Binder substitutions and the interface with a Planctomycetaceae protein

The target was the gamma-butyrobetaine hydroxylase-like N-terminal domain-containing protein from Planctomycetaceae bacterium.

Target sequence: MPVDVPSRIRFLTEDSLLCLDWSDGQSLQIPFRALRQLCPCASCVSETTGQRVLDPDSVPTDIHPTNVSHTGSYALKIIWSDGHDTGLFTWEYLNEIGKAIEQLENDDAD

Starting binder sequence: QFPKKNLKQIRKASYQRDYNQTLLSEILYKEDGIYYLILYYYVYEYDDKGNKRYYLTIYRYTLDKGDITIDIKKIPLN

A model of the two together, with the target as the first chain:
Amino acid sequence: MPVDVPSRIRFLTEDSLLCLDWSDGQSLQIPFRALRQLCPCASCVSETTGQRVLDPDSVPTDIHPTNVSHTGSYALKIIWSDGHDTGLFTWEYLNEIGKAIEQLENDDAD
Amino acid sequence: QFPKKNLKQIRKASYQRDYNQTLLSEILYKEDGIYYLILYYYVYEYDDKGNKRYYLTIYRYTLDKGDITIDIKKIPLN
Repeated sequence: MPVDVPSRIRFLTEDSLLCLDWSDGQSLQIPFRALRQLCPCASCVSETTGQRVLDPDSVPTDIHPTNVSHTGSYALKIIWSDGHDTGLFTWEYLNEIGKAIEQLENDDAD
Repeated sequence: QFPKKNLKQIRKASYQRDYNQTLLSEILYKEDGIYYLILYYYVYEYDDKGNKRYYLTIYRYTLDKGDITIDIKKIPLN
């Protein structure tokens, strides 16, 4: 199912969180470090195998966006404090990440 | 550095090669220490049946004490 554009996107610097709200009431939160570790670009994920080539431990713990913009009607471009500037995050991928994190947090709460 | 660097990146995005959207208007202002950038686009998309649907899509970027908010509203035109 295609995921529509969020109605609100917030980059909360002190919390190090990306917050996403959709018009249907869905709300998801993604820590900046998790988002950077999950960057989908060709430098982070092999186009041939689909395997993640980025070492997640190489991402600084204080990683944060330095620039953000929409790209067309379908994605965010984020430039990161480590200089990484090739990441395009579609609305569908952001929704997928946020749901996966929510599921992991629910599983750990037990 | 927010308004200069982020404005350059946001304005660069407005020239995106996605031909299904046209930037109509850009409004930049500051009120009570908060910066606002509002972008109005005429956009088309295809629905699940292949019908062309037209929207006025409004992006409002807000910079407040280092936090960035993007509010997005799609207004159907047909």

All structures and binding effects here were computed rather than measured, and could be mistaken.

Trial 1. The N6R+L39F+I70W change seemed to hurt predicted binding badly relative to the starting design, which remained the baseline. Binder N6 had hydrogen-bonded to the backbone of target V68, L39 had grazed target H70, and I70, in the binder's fourth strand, had paired backbone to backbone with target I9. The variant could not be placed reliably. All three side chains grew, so crowding was one possible cause.

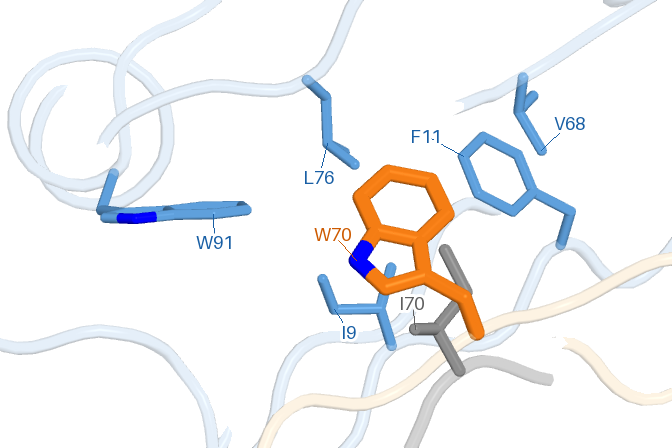
I70W overlaid on the earlier pose, with the old side chain gray, the new one orange, and target I9, F11, V68, L76 and W91 blue. These views use one predicted model apiece and draw its polar contacts as dashes; only those that persist from model to model count as bonds in the text.

Trial 2. The modelled grip of the L39T+G66Y+I70V variant loosened sharply, and it was dropped. Binder G66, in the loop before the fourth strand, had made a backbone hydrogen bond to target T13. Tyrosine may have restricted that loop, but without a dependable pose its effect could not be separated from the smaller side chains at 39 and 70.

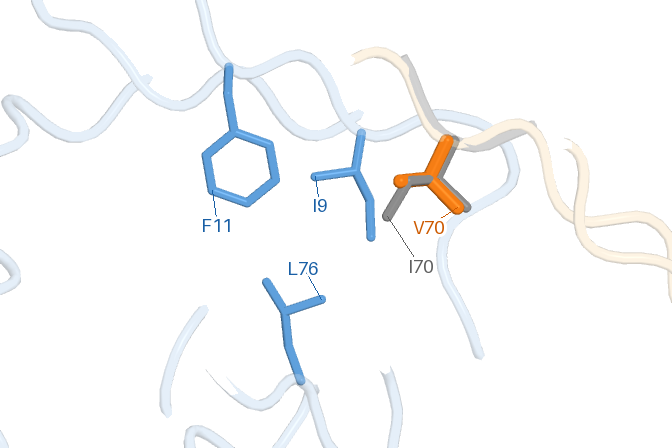
I70V beside target I9, F11 and L76.

Trial 3. In terms of predicted binding, K5N+A13N+I70E made the binder far inferior to the baseline. Binder K5 and A13, in the helix, had made only glancing contacts, and the variant had no trustworthy placement. Glutamate at 70 would have brought a charge near hydrophobic target I9 and F11, a plausible cost because charged groups are hard to strip of water.

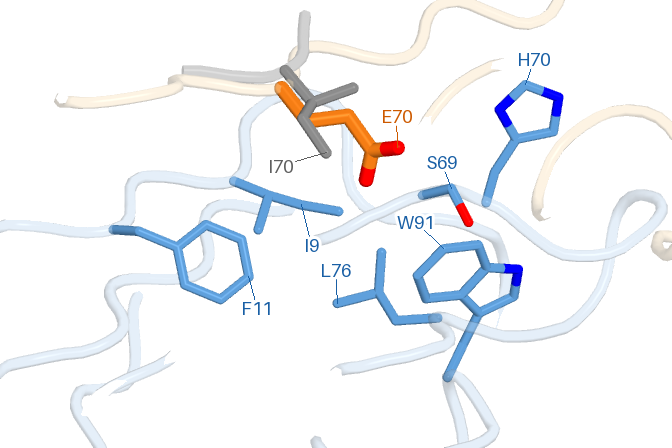
I70E overlaid on the earlier pose, near target I9, F11, L76 and W91.

Trial 4. Per the model, binding after S14A+Q21E+K30R moved upward, and this variant became the baseline. Binder Q21, in the first strand, had rested against target G72. Glutamate kept that contact and added hydrogen bonds to the backbone and side chain of target S73, both suitable partners for a carboxylate. Binder positions 14 and 30 made no lasting contact before or after, so Q21E was the likeliest contributor, though it was never tested alone.

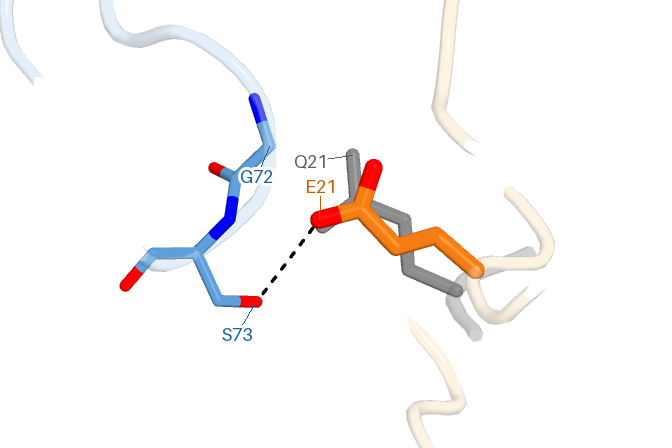
Q21E beside target G72 and S73.

Trial 5. In simulations of the complex, N6E+D18Q+D71A was predicted to bind far less favorably than the baseline. No reliable pose emerged. Binder N6 had hydrogen-bonded to target T66 and N67, D71 had formed a salt bridge with target R8, and D18 had been peripheral. Glutamate lacks asparagine's side-chain hydrogen-bond donor and alanine cannot form a salt bridge, so either substitution could have contributed.

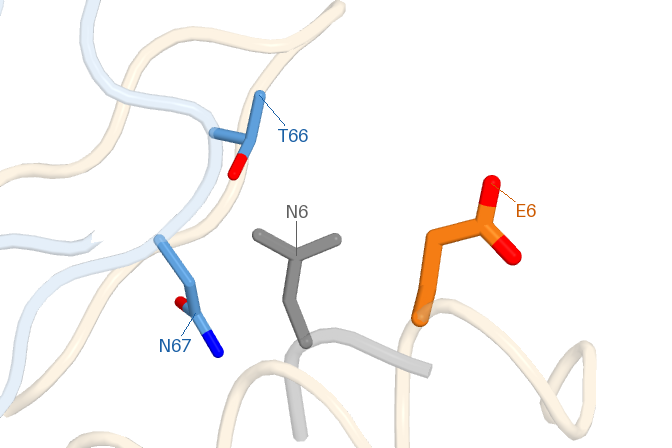
N6E overlaid on the earlier pose, beside target T66 and N67.

Trial 6. The Y41N+Y59T+I68V change seemed to do serious harm in the prediction. Binder Y41 and Y59, on the second and third strands, had both lain against target H70, with Y41 also hydrogen-bonding to it. N41 lost contact and T59 only brushed the histidine, suggesting that short polar groups could not replace the rings. Binder V68 preserved the backbone pairing with target F11.

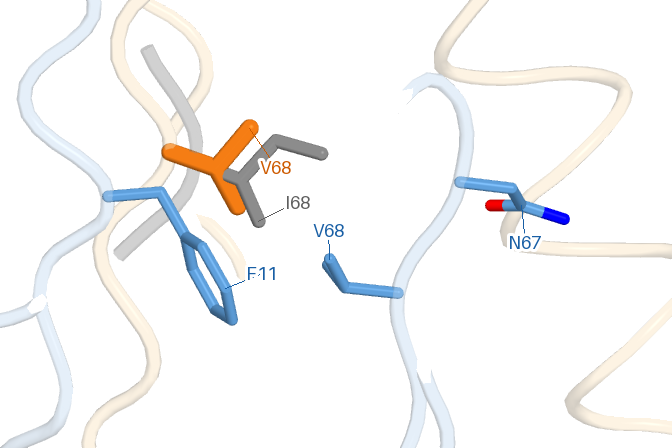
I68V among target F11, N67 and V68.

Trial 7. With K5R+Y59I+Y61F, the predicted grip loosened greatly. Binder Y59 had hydrogen-bonded to the backbone of target G72, and Y61 to both the backbone and side chain of target H70, whereas K5 had made little contact. Removing both tyrosine hydroxyls may have undone this polar network, although the variant's placement was too uncertain to show it.

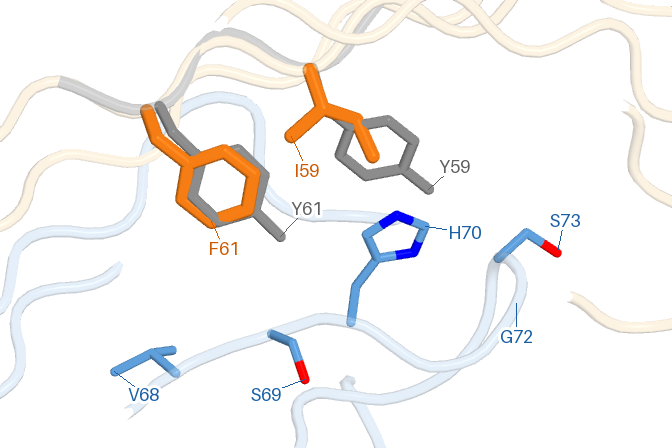
Y61F and Y59I near target S69, H70, G72 and S73.

Trial 8. For binding the target, P3T+A13S+T57M was predicted to be superior to the baseline, and all three substitutions were carried forward. Their own contacts did not explain the gain: binder T3 and S13 had no persistent partner, and M57 merely skimmed target S73. Elsewhere, binder F2 settled against target F11 and V68, and binder K74 against target V5. Replacing the neighboring proline may have freed F2 to reach that hydrophobic patch.

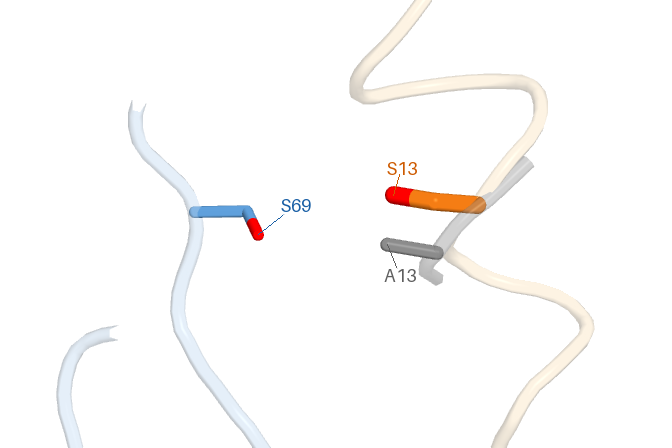
A13S near target S69.

Trial 9. After E21I+I70L+I72M, modelled binding moved steeply downward from the new baseline. Binder I21 still touched target G72 but lost the hydrogen bond to target S73. L70 retained its contacts, while M72 traded target V5 for P6, I9 and W91. Binder N6 also lost its bond to target N67. The broader hydrophobic contact apparently did not make up for the losses.

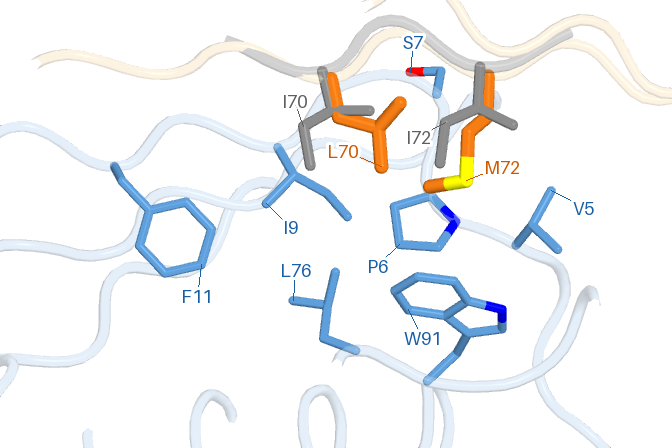
I72M and I70L among target V5, P6, I9, F11 and W91.

Trial 10. The simulated Q9E+D18P+T22E variant was expected to bind about as favorably as the baseline, which was retained. Binder E9 turned a faint contact with target N67 into a hydrogen bond, P18 leaned on target G72 from its loop, and position 22 stayed out of the interface. These additions brought no clear benefit, perhaps because contacts at the rim compete with water.

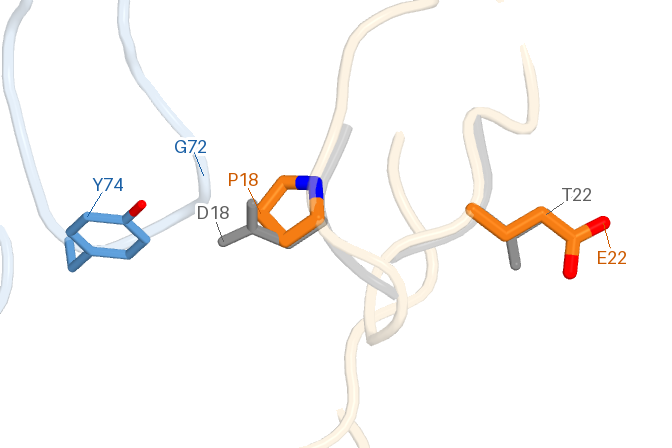
D18P and T22E with target G72 and Y74.

Trial 11. The F2S+I10V+V43Y change appeared to hurt computed binding severely. Binder F2 had covered target F11, P65 and V68, and serine held none of them. Shortening I10 in the helix also removed a contact with target V68. Binder Y43 gained a hydrogen bond to target S73, but uncovering the hydrophobic patch probably outweighed it.

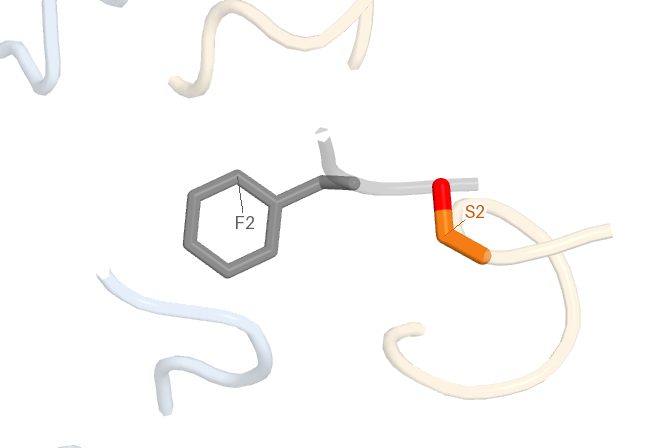
F2S with the old binder overlaid on the new pose and no target residue near enough to draw.

Trial 12. The F2Y+Q9I+Y59A variant was predicted to grip much more loosely. The binder shifted: Y2 did not keep phenylalanine's contacts, I9 had no stable partner, and A59 scarcely reached target H70. Binder N6 also lost its hydrogen bonds. An aromatic ring at position 2 was thus not enough here, though removing the ring at 59 could also have explained the decline.

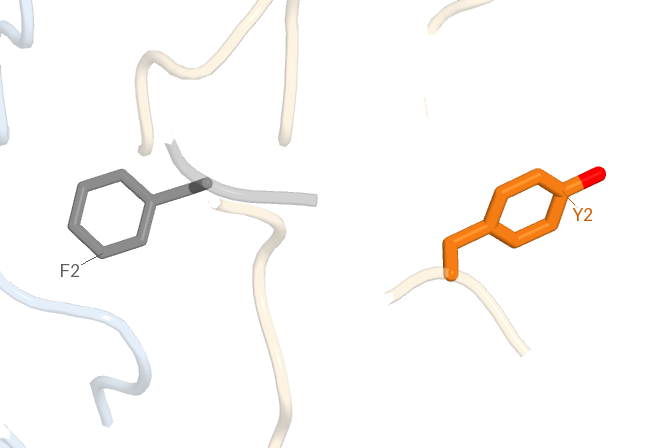
F2Y with the old binder overlaid on the new pose and no target residue within drawing range.

Trial 13. As a predicted binder, F2R+M57F+I72W was far inferior to the baseline. Binder F57 made firmer contact with target S73, and W72 kept isoleucine's contacts with target V5 and S7. R2, however, left the hydrophobic patch, a poor chemical match for a charged side chain. Binder N6 again lost its bonds to target T66 and N67, pointing to the binder's N-terminal region as the likely trouble.

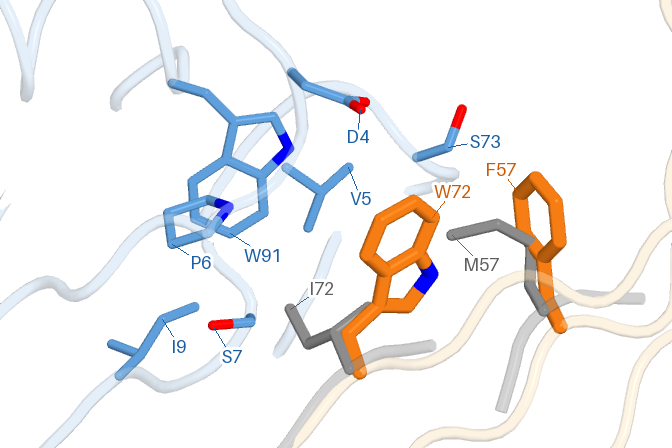
I72W and M57F with target V5, S7, I9, S73 and W91.

Trial 14. According to the model, F2Y+I68A+I70M sent binding far downward. Binder A68 and M70 maintained backbone pairing with target F11 and I9, but A68 no longer reached target V68. Y2 again failed to hold the patch, this time with binder Y59 intact. Its added hydroxyl may have been unwelcome on that nonpolar surface, although the strand substitutions could have shared the blame.

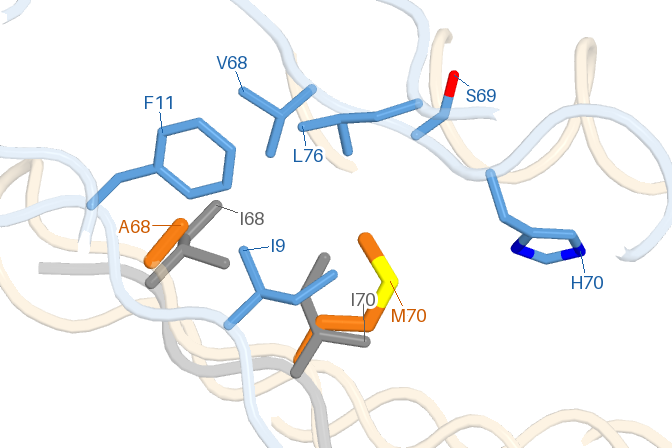
I70M and I68A among target I9, F11, V68 and L76.

Trial 15. In simulations of the complex, Q9S+E21K+K74R was predicted to bind less favorably than the baseline. Binder S9 gained a hydrogen bond to target N67, and R74 exchanged contact with target V5 for a salt bridge to target D4. K21 hardly met target G72 and lost the bond to the S73 backbone. Lysine's side chain cannot accept a hydrogen bond as glutamate's can, which may have outweighed both gains.

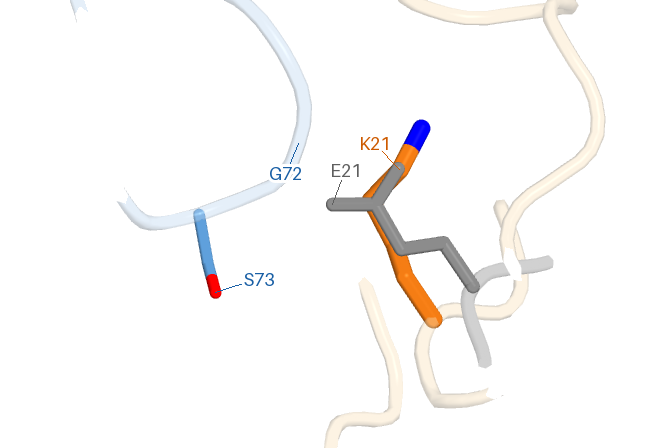
E21K beside target G72 and S73.

Trial 16. The E21H+I68F+K74V change seemed very damaging to predicted binding. Binder H21 hydrogen-bonded to target G72 instead of S73, F68 lay against target F11 as well as V68, and V74 contacted target P2 instead of V5. Elsewhere, binder D67 lost a hydrogen bond to target T13, and Y61 its contact with target S69. The bulkier F68 may have disturbed the fit, but the contacts offered no single clear cause.

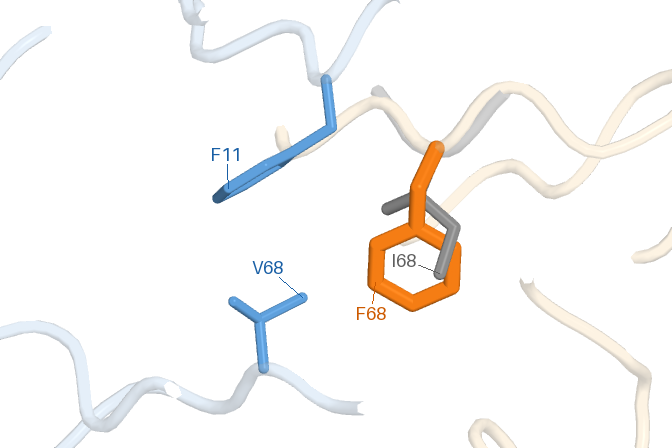
I68F beside target F11 and V68.

Trial 17. The computed grip of L39V+T69V+I72K slackened drastically. Binder T69 had lain against target R8 and R10, and I72 against target V5, while L39 had been marginal. No credible pose was found for the variant. Lysine near a hydrophobic residue, or the loss of threonine's hydroxyl near the arginines, could have weakened the fourth strand's attachment.

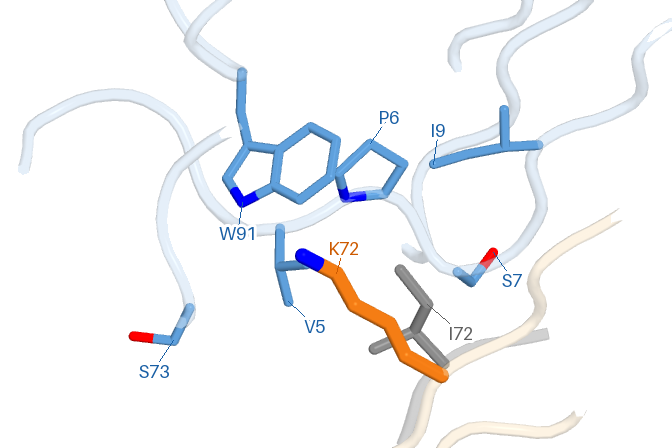
I72K overlaid on the earlier pose, near target V5, P6, S7, I9 and W91.

Trial 18. In terms of expected binding, N6S+S13A+D18G left the binder inferior to the baseline. Binder N6 had hydrogen-bonded to the backbone of target T66 and to target N67, and the shorter serine only grazed them. Binder positions 13 and 18 had little or no contact in either design, so reduced reach at position 6 was the simplest inference.

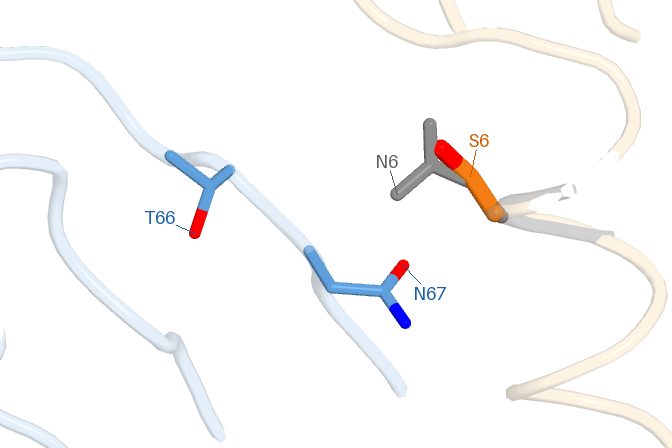
N6S beside target T66 and N67.

The best design overall came from trial 8. It carried P3T+A13S+S14A+Q21E+K30R+T57M and was predicted to bind far better than the start, with a confidently modelled interface.

Final binder sequence: QFTKKNLKQIRKSAYQRDYNETLLSEILYREDGIYYLILYYYVYEYDDKGNKRYYLMIYRYTLDKGDITIDIKKIPLN

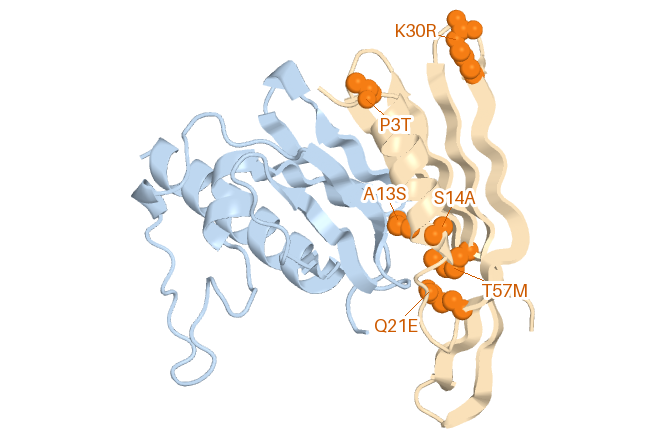
The final complex, with the target pale blue, the binder pale orange, and side chains that differ from the start as orange spheres.

Since substitutions always came in groups, the preferences at individual positions remained inferences. The predictions favored a binder strand whose I68, I70 and I72 paired with the backbones of target F11, I9 and S7, with their medium-sized hydrophobic side chains against target V68, I9 and V5. Polar binder T69 and acidic D71 met target R8, while G66 and D67 bonded to target T13. Around target H70, the favored residues were binder Y41, Y59 and Y61, offering both rings and hydroxyls.

The predictions also favored phenylalanine at binder position 2 for target F11, P65 and V68, supported by binder I10; asparagine at 6 for target T66 and N67; and glutamate at 21 for target S73. They argued against polar or charged groups at binder position 2, charges at 70 or 72, trimming the tyrosines, and giving up these established contacts for new ones at the rim.